The target is a cupin from Actinomycetota, possibly a single domain of the protein.

Target sequence: MTAPDNPEIGPIGDRVLYEDEHVRIWEMILEPGQRSPLHHHENDYVVVVVEGDHVTVEPDEASEERSGDGYGSVVVEPGQSVFLHKGATEVAINSGVRRYRDIQVELLG

Starting nanobody, numbered sequentially along the chain: QVQLQESGGGLVQAGGSLRLSCAVSGIPARGYIMYWYRQAPGKQRELVAIIVKDGDLKYADSAKGRFTISRDNTKNTVYLQMDNLKPEDTAVYYCNAIRLTTQYWGQGTQVTVSS

Folding the sequences together gives this model.
């Protein structure tokens, strides 16, 4: 069954910074204790941490892709970069005491 | 039914100590990210301390070195030990539990630090 109007699924980031036929680049900012919307990654992507100290990523129960090590609580540092496979449906939570900001580069090709 | 119940607040002189408790029922506290927040009258609620599911601890700059968050899984209770209290610490203190899109708040406990 399809749920075409699911208002609980939101975007992977706060705003699009750049887009062409190859990539879409997002910014996400979470203040301490803030959560992203529940969101689904349709494309492989790279996350680059700009600022922050600690983040927790929790999968929705129905999440399709679970790369094993993409979930849970992790210390982050500015400049830290990771490639992640598409498919996850998840919430990101700033579980630190500093503002969390990242850049997410979706690979569209 | 989930409840978060804070206790241990009260009136204390500057330089004194208090230990706050957040008794958790209906959920295992260790399965949630647990926070202490505080809110002074007319001010925004601010983060004080965090204990995550795996036991990592984080503190706001205002609390670092003076406050200690801990969790007792046997009692399903989260604590905030507050030492060397200052009048600026006067606030209602709230515990908060978060997992995915779900969160729960306690009703708060008043801490008043006199000069």
């Amino acid at each position: 069954m399809t749920a075409p109007d699911n208002p609980e699924i939101g975007p992977i980031g706060d705003r699009v910074l750049y887009e062409d036929e190859h990539v879409r680049i997002w910014e996400m900012i979470l203040e301490p204790g803030q959560r992203s919307p529940l969101h689904h990654h349709e494309n492989d992507y790279v996350v680059v941490v700009v600022e922050g100290d600690h983040v927790t990523v929790e999968p929705d129960e129905a999440s399709e892709e679970r790369s094993g090590d993409g979930y849970g609580s992790v210390v982050v540092e500015p400049g830290q970069s990771v490639f992640l496979h598409k498919g996850a449906t998840e919430v990101a939570i700033n579980s630190g005491v500093r503002r969390y900001r990242d850049i997410q580069v979706e690979l569209l090709g | 039914q989930v409840q978060l119940q804070e206790s241990g607040g009260g009136l204390v002189q500057a330089g004194g100590s208090l230990r706050l408790s957040c008794a958790v029922s209906g959920i295992p506290a260790r399965g949630y990210i647990m926070y202490w927040y505080r809110q002074a009258p007319g001010k925004q609620r601010e983060l004080v301390a965090i204990i995550v599911k795996d036991g990592d601890l984080k503190y706001a700059d205002s609390a670092k070195g003076r406050f200690t968050i801990s969790r007792d899984n046997t009692k399903n209770t989260v604590y905030l030990q507050m030492d060397n209290l200052k009048p600026e610490d006067t606030a209602v203190y709230y515990c908060n539990a978060i997992r995915l899109t779900t969160q729960y708040w306690g009703q708060g406990t008043q801490v008043t630090v006199s000069s």

Every structure and binding outcome here is a computed prediction, not a measurement.

## Candidate 1: R99I

As a result of R99I, much of the predicted affinity is lost. The binder's R99, in CDR3, only grazes the target's E58, yet with isoleucine the model cannot place the binder reliably. Removing a positive charge near an acidic residue may matter, though so light a contact hardly explains the size of the drop. The starting design remains the current lead.

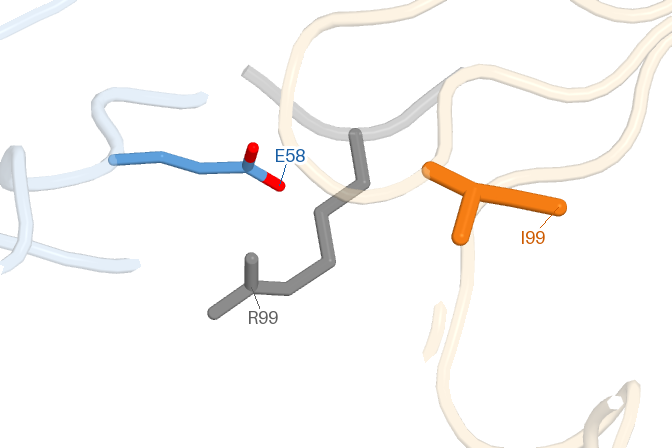
R99I laid onto the earlier pose near the target's E58, with the old side chain gray, the new one orange and target residues blue. The close-ups each come from a single predicted structure, whose polar contacts are dashed; the text goes by what most predictions agree on, which may be fewer bonds.

## Candidate 2: T101D

Swap in T101D and the nanobody is predicted to be a far weaker binder. Its T101, also in CDR3, makes a backbone hydrogen bond to the target's R35, and the variant has no dependable binding pose. Aspartate might seem a natural partner for arginine, but this spot may suit a neutral side chain better. Threonine stays.

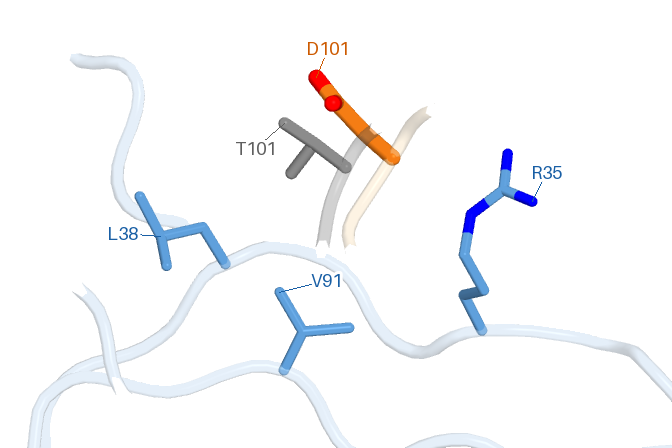
T101D with the target's R35, L38 and V91.

## Candidate 3: Y35R+V52I+T101I+T102I

This variant's predicted binding falls far short of the current lead's. In the lead, the binder's Y35 in CDR1 rests on the target's G33, and its V52 in CDR2 on the target's H54. Its T101 and T102 meet the target's R35, by a backbone hydrogen bond and a glancing touch respectively. No reliable arrangement emerges after the edits, and no single one can be blamed. All are dropped.

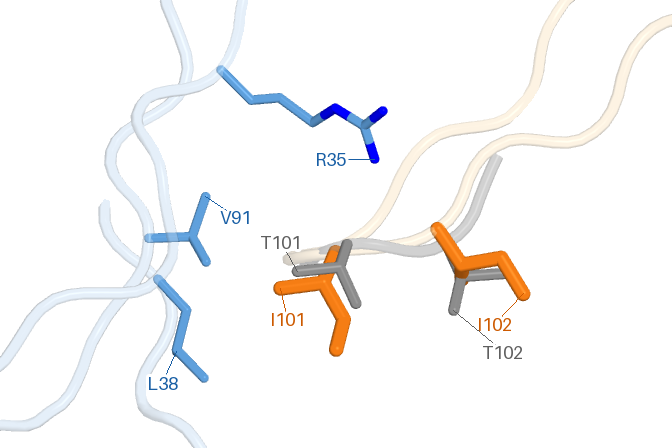
T101I+T102I laid onto the earlier pose beside the target's R35, L38 and V91.

## Candidate 4: Y59K

In the Y59K variant, the binder's modelled hold on the target is weaker. Its Y59, in CDR2, merely brushes the target's V97, but with lysine the placement becomes uncertain. The contacts say little about why, though the ring may help support the nanobody's own structure. Tyrosine is kept.

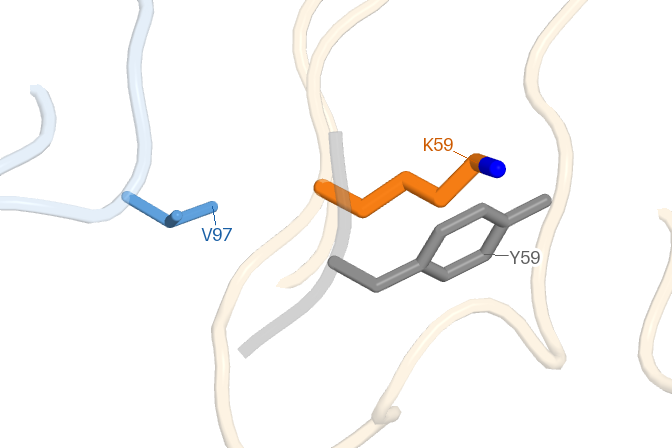
Y59K next to the target's V97.

## Candidate 5: K58I

On this prediction, K58I would make binding stronger. The binder's K58, in CDR2, lies against the target's H54. Isoleucine keeps that contact and adds the target's G96 and V97, which suggests that this patch prefers a nonpolar side chain to a charged one. Elsewhere, the binder's Y35 gains a hydrogen bond to the backbone of the target's N94, while its K53 loses a salt bridge to the target's E58. This variant becomes the current lead.

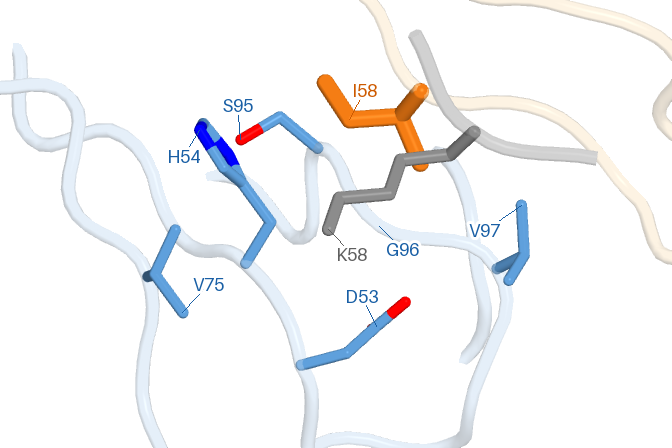
K58I among the target's D53, H54, V75, S95, G96 and V97.

## Candidate 6: I58L

The way I read the prediction, I58L is a gain for binding. Leucine keeps the contact with the target's H54 but gives up G96 and V97, so those additions are evidently not needed for a good result. Farther away, the binder's T101 now touches the target's P7. Leucine's different branching may fit more comfortably, although the contacts do not establish that. L58 is carried forward.

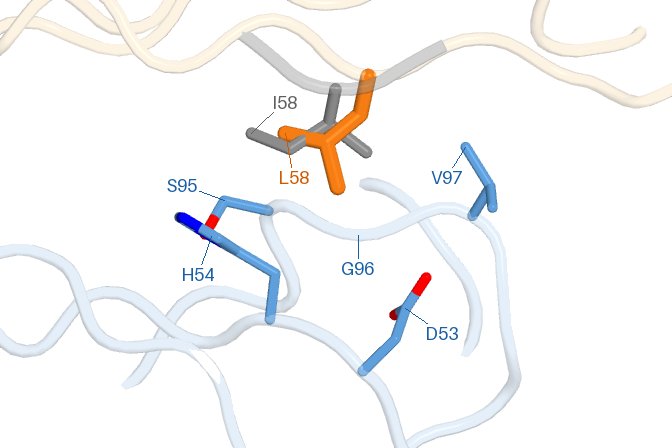
I58L with the target's D53, H54, S95, G96 and V97.

## Candidate 7: K53L+D54V+R99N+T101V

These edits bring a large loss of computed affinity. In the current lead, the binder's K53 again forms a salt bridge with the target's E58, its R99 skims the same glutamate, and its D54 skims the target's S73. Its T101 meets the target's P7 and R35. The variant cannot be positioned with confidence. Removing both positive charges near the target's E58 is a plausible cause, but position 101 also changes and nothing is isolated. The lead stands.

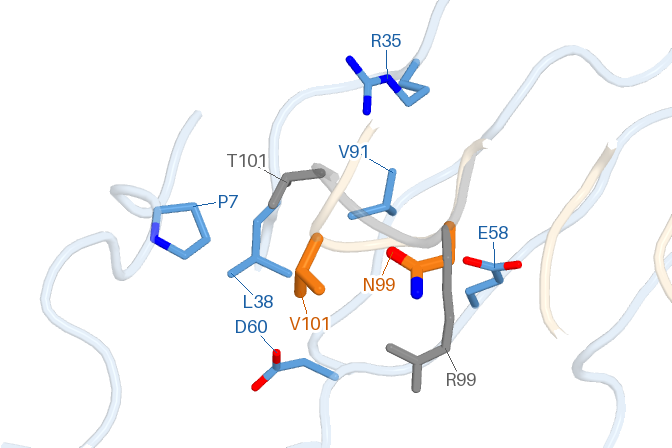
T101V+R99N laid onto the earlier pose, with the target's P7, R35, L38, E58, D60 and V91.

## Candidate 8: Y35F+I50V+I98V+Q103E

Swap in Y35F+I50V+I98V+Q103E and the design ends up a stronger binder in the model. The binder's F35 still covers the target's G33 but lacks tyrosine's hydrogen bond to the target's N94 backbone. In CDR2, V50 only skirts the target's S95, G96 and V97, whereas isoleucine sat firmly on S95 and G96. In CDR3, V98 preserves the contacts with the target's R35 and I93, and T101 loses the target's P7.

The binder's E103 lies along the target's R35 as glutamine did, and adds a salt bridge to it. That charge pair is an appealing explanation, but the gain belongs to the edits as a group. All four enter the current lead.

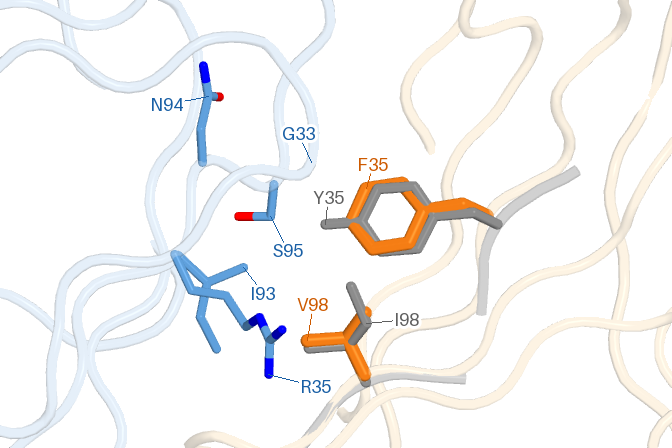
Y35F+I98V with the target's G33, R35, I93, N94 and S95.

## Candidate 9: E103D

The E103D variant's predicted binding parallels the current lead's. Aspartate keeps both the close contact and the salt bridge with the target's R35 despite being a carbon shorter. The long, flexible arginine can probably accommodate either acid. The lead retains E103.

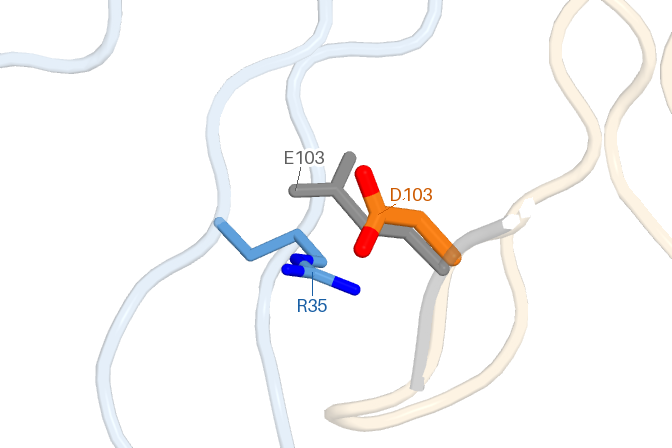
E103D beside the target's R35.

## Candidate 10: V50I+D54N

In the V50I+D54N variant, the binder's computed hold on the target is stronger. Restoring isoleucine at position 50 turns a light touch into firm contact with the target's S95 and G96. The binder's N54 loses aspartate's charge and remains only marginally in touch with the target's S73. Better filling against the loop is the more visible change, but a benefit from neutralizing position 54 cannot be excluded. Both edits are carried forward.

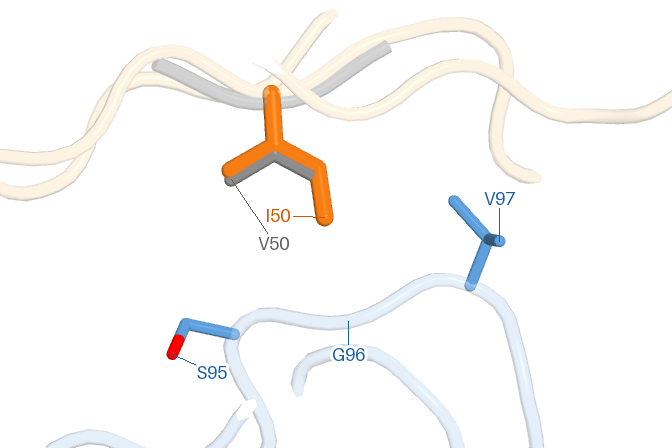
V50I with the target's S95, G96 and V97.

## Candidate 11: F35L+I50F+L58R+L100S

On this prediction, F35L+I50F+L58R+L100S would make binding much weaker. In the current lead, the binder's F35 meets the target's G33, I50 meets its S95 and G96, and L58 meets its H54. The binder's L100 nestles against the target's E58 and V91, with backbone hydrogen bonds to its R35 and E58. The variant yields no trustworthy pose, perhaps because so much of the nonpolar face changes size or polarity at once. None of the edits is kept.

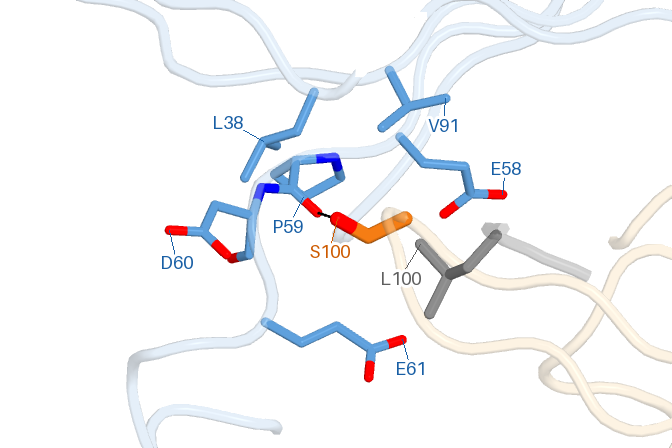
L100S with the target's L38, E58, P59, D60, E61 and V91.

## Candidate 12: F35M+T101D

As I see it, F35M+T101D is a heavy predicted loss for binding. The contacts do not explain it: the binder's M35 still reaches the target's G33, and D101 retains the backbone hydrogen bond to the target's R35. T101D is the natural suspect, since it is very costly alone in the starting design, but losing the aromatic ring may contribute. The current lead is unchanged.

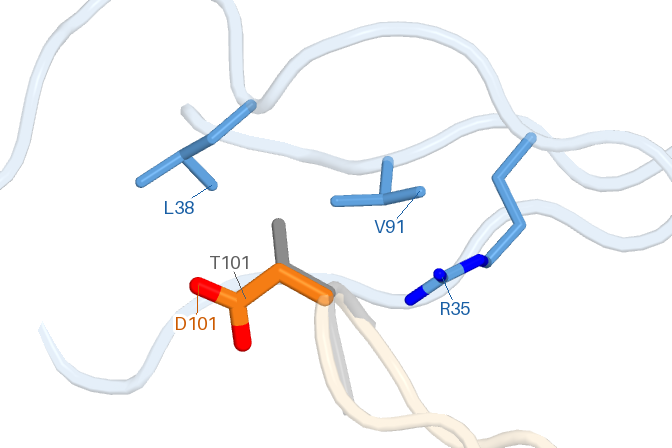
T101D near the target's R35, L38 and V91.

## Candidate 13: V98I+T102S

As a result of V98I+T102S, predicted affinity is neither gained nor lost to any clear degree. The binder's I98 adds the target's G33 to valine's contacts with R35 and I93. Its S102 makes a backbone hydrogen bond to the target's R35, which threonine hardly reaches, and its Y37 gains a hydrogen bond to the backbone of the target's P32. A richer set of contacts need not improve the prediction, and the lead keeps V98 and T102.

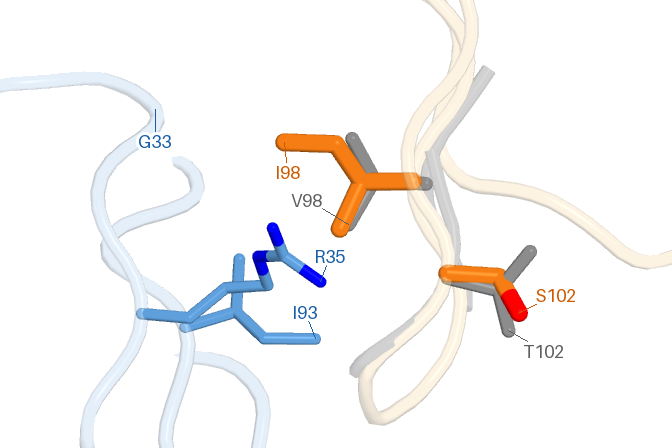
V98I+T102S with the target's G33, R35 and I93.

## Candidate 14: F35V+L58R

Swap in F35V+L58R and the nanobody is expected to bind more weakly. Valine at 35 has no lasting contact with the target, presumably being too short to reach G33, while arginine at 58 still lies against the target's H54. The binder's framework L47 shifts from the target's V97 to P32, and its V98 loses the target's I93, suggesting that it sits differently. Either edit could be responsible, and both are dropped.

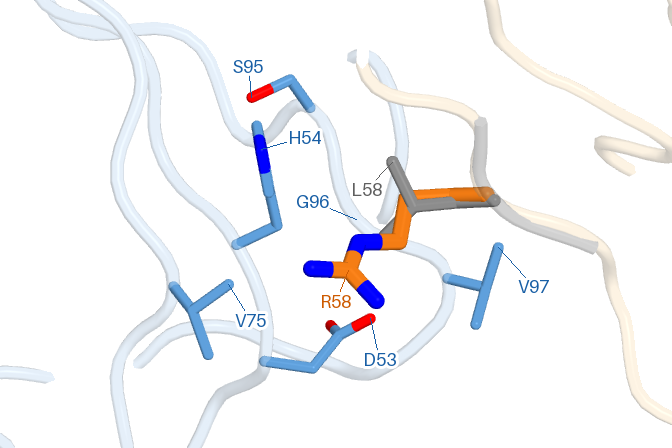
L58R among the target's D53, H54, V75, S95, G96 and V97.

## Candidate 15: V98L+L100I

The V98L+L100I variant underperforms the current lead in predicted binding. The binder's L98 keeps the target's R35 but trades I93 for G33. Its I100 preserves the backbone hydrogen bonds and the contact with the target's E58, but loses V91. The binder's D61 also loses a salt bridge to the target's R98, and its E103 no longer lies closely along the target's R35. Both edits give up a nonpolar partner, so branching may matter as much as hydrophobicity here. Neither is adopted.

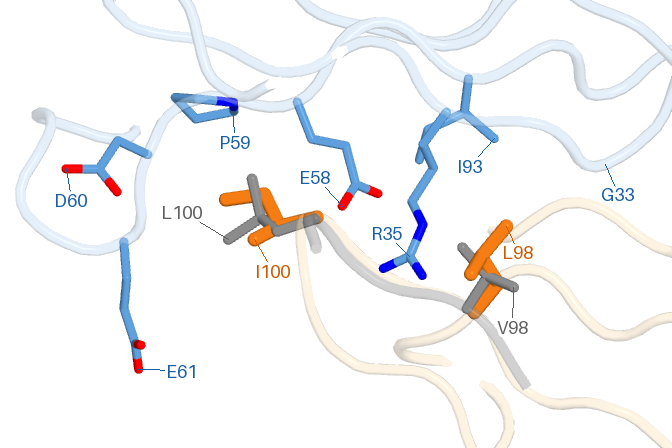
L100I+V98L with the target's G33, R35, E58, P59, D60, E61 and I93.

## Candidate 16: I50F+V98T

In the I50F+V98T variant, the binder's modelled hold is far weaker. The current lead sets I50 against the target's S95 and G96, and V98 against the target's R35 and I93, whereas the variant has no well-defined placement. Phenylalanine may crowd the loop, and threonine may put a hydroxyl where a methyl fits better, but the two effects cannot be separated. The lead stays.

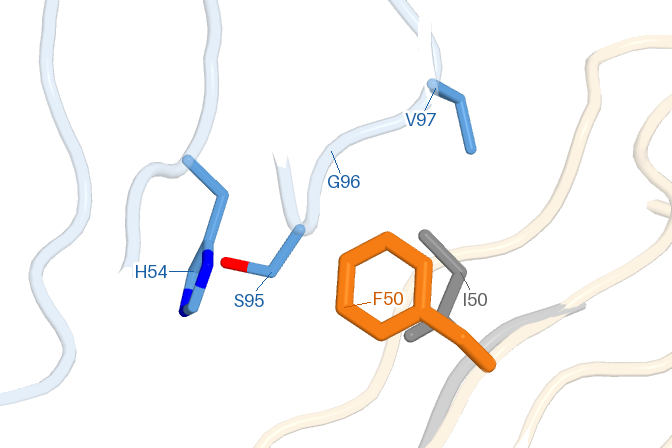
I50F laid onto the earlier pose, with the target's H54, S95, G96 and V97.

## The final design

The best design overall is candidate 10, which differs from the start by Y35F+D54N+K58L+I98V+Q103E. Its predicted binding is far better than the start's, and its interface is modelled with confidence.

Final sequence: QVQLQESGGGLVQAGGSLRLSCAVSGIPARGYIMFWYRQAPGKQRELVAIIVKNGDLLYADSAKGRFTISRDNTKNTVYLQMDNLKPEDTAVYYCNAVRLTTEYWGQGTQVTVSS

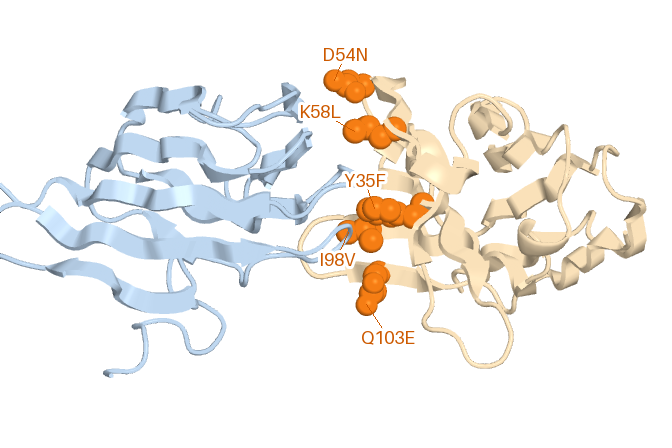
The whole final complex, with the target pale blue, the binder pale orange and side chains that differ from the start as orange spheres.

## What this target wants

The predictions favor a closely fitted nonpolar face. The clearest evidence is at binder position 58, against the target's H54, where leucine beats isoleucine and isoleucine beats lysine. Grouped edits give softer support for an aromatic ring at 35 over the target's G33, isoleucine at 50 against its S95 and G96, valine or isoleucine at 98 against its I93, and leucine at 100 reaching its V91. The binder's I33, L47 and V52 complete this face, meeting the target's T56 and I93, V97, and H54 respectively.

Around it, the favored design matches charges. Either acid at binder position 103 pairs with the target's R35, which also takes backbone hydrogen bonds from the binder's L100 and T101. The binder's K53, R99 and D61 form salt bridges with the target's E58, E61 and R98 respectively, and its D56 hydrogen-bonds to the target's H54.

The predictions argue against R99I, Y59K and T101D, each harmful alone, and every variant that replaces T101 fares far worse. Phenylalanine at 50, arginine at 58 and nonaromatic residues at 35 appear only in losing combinations, so they warrant caution without being individually ruled out.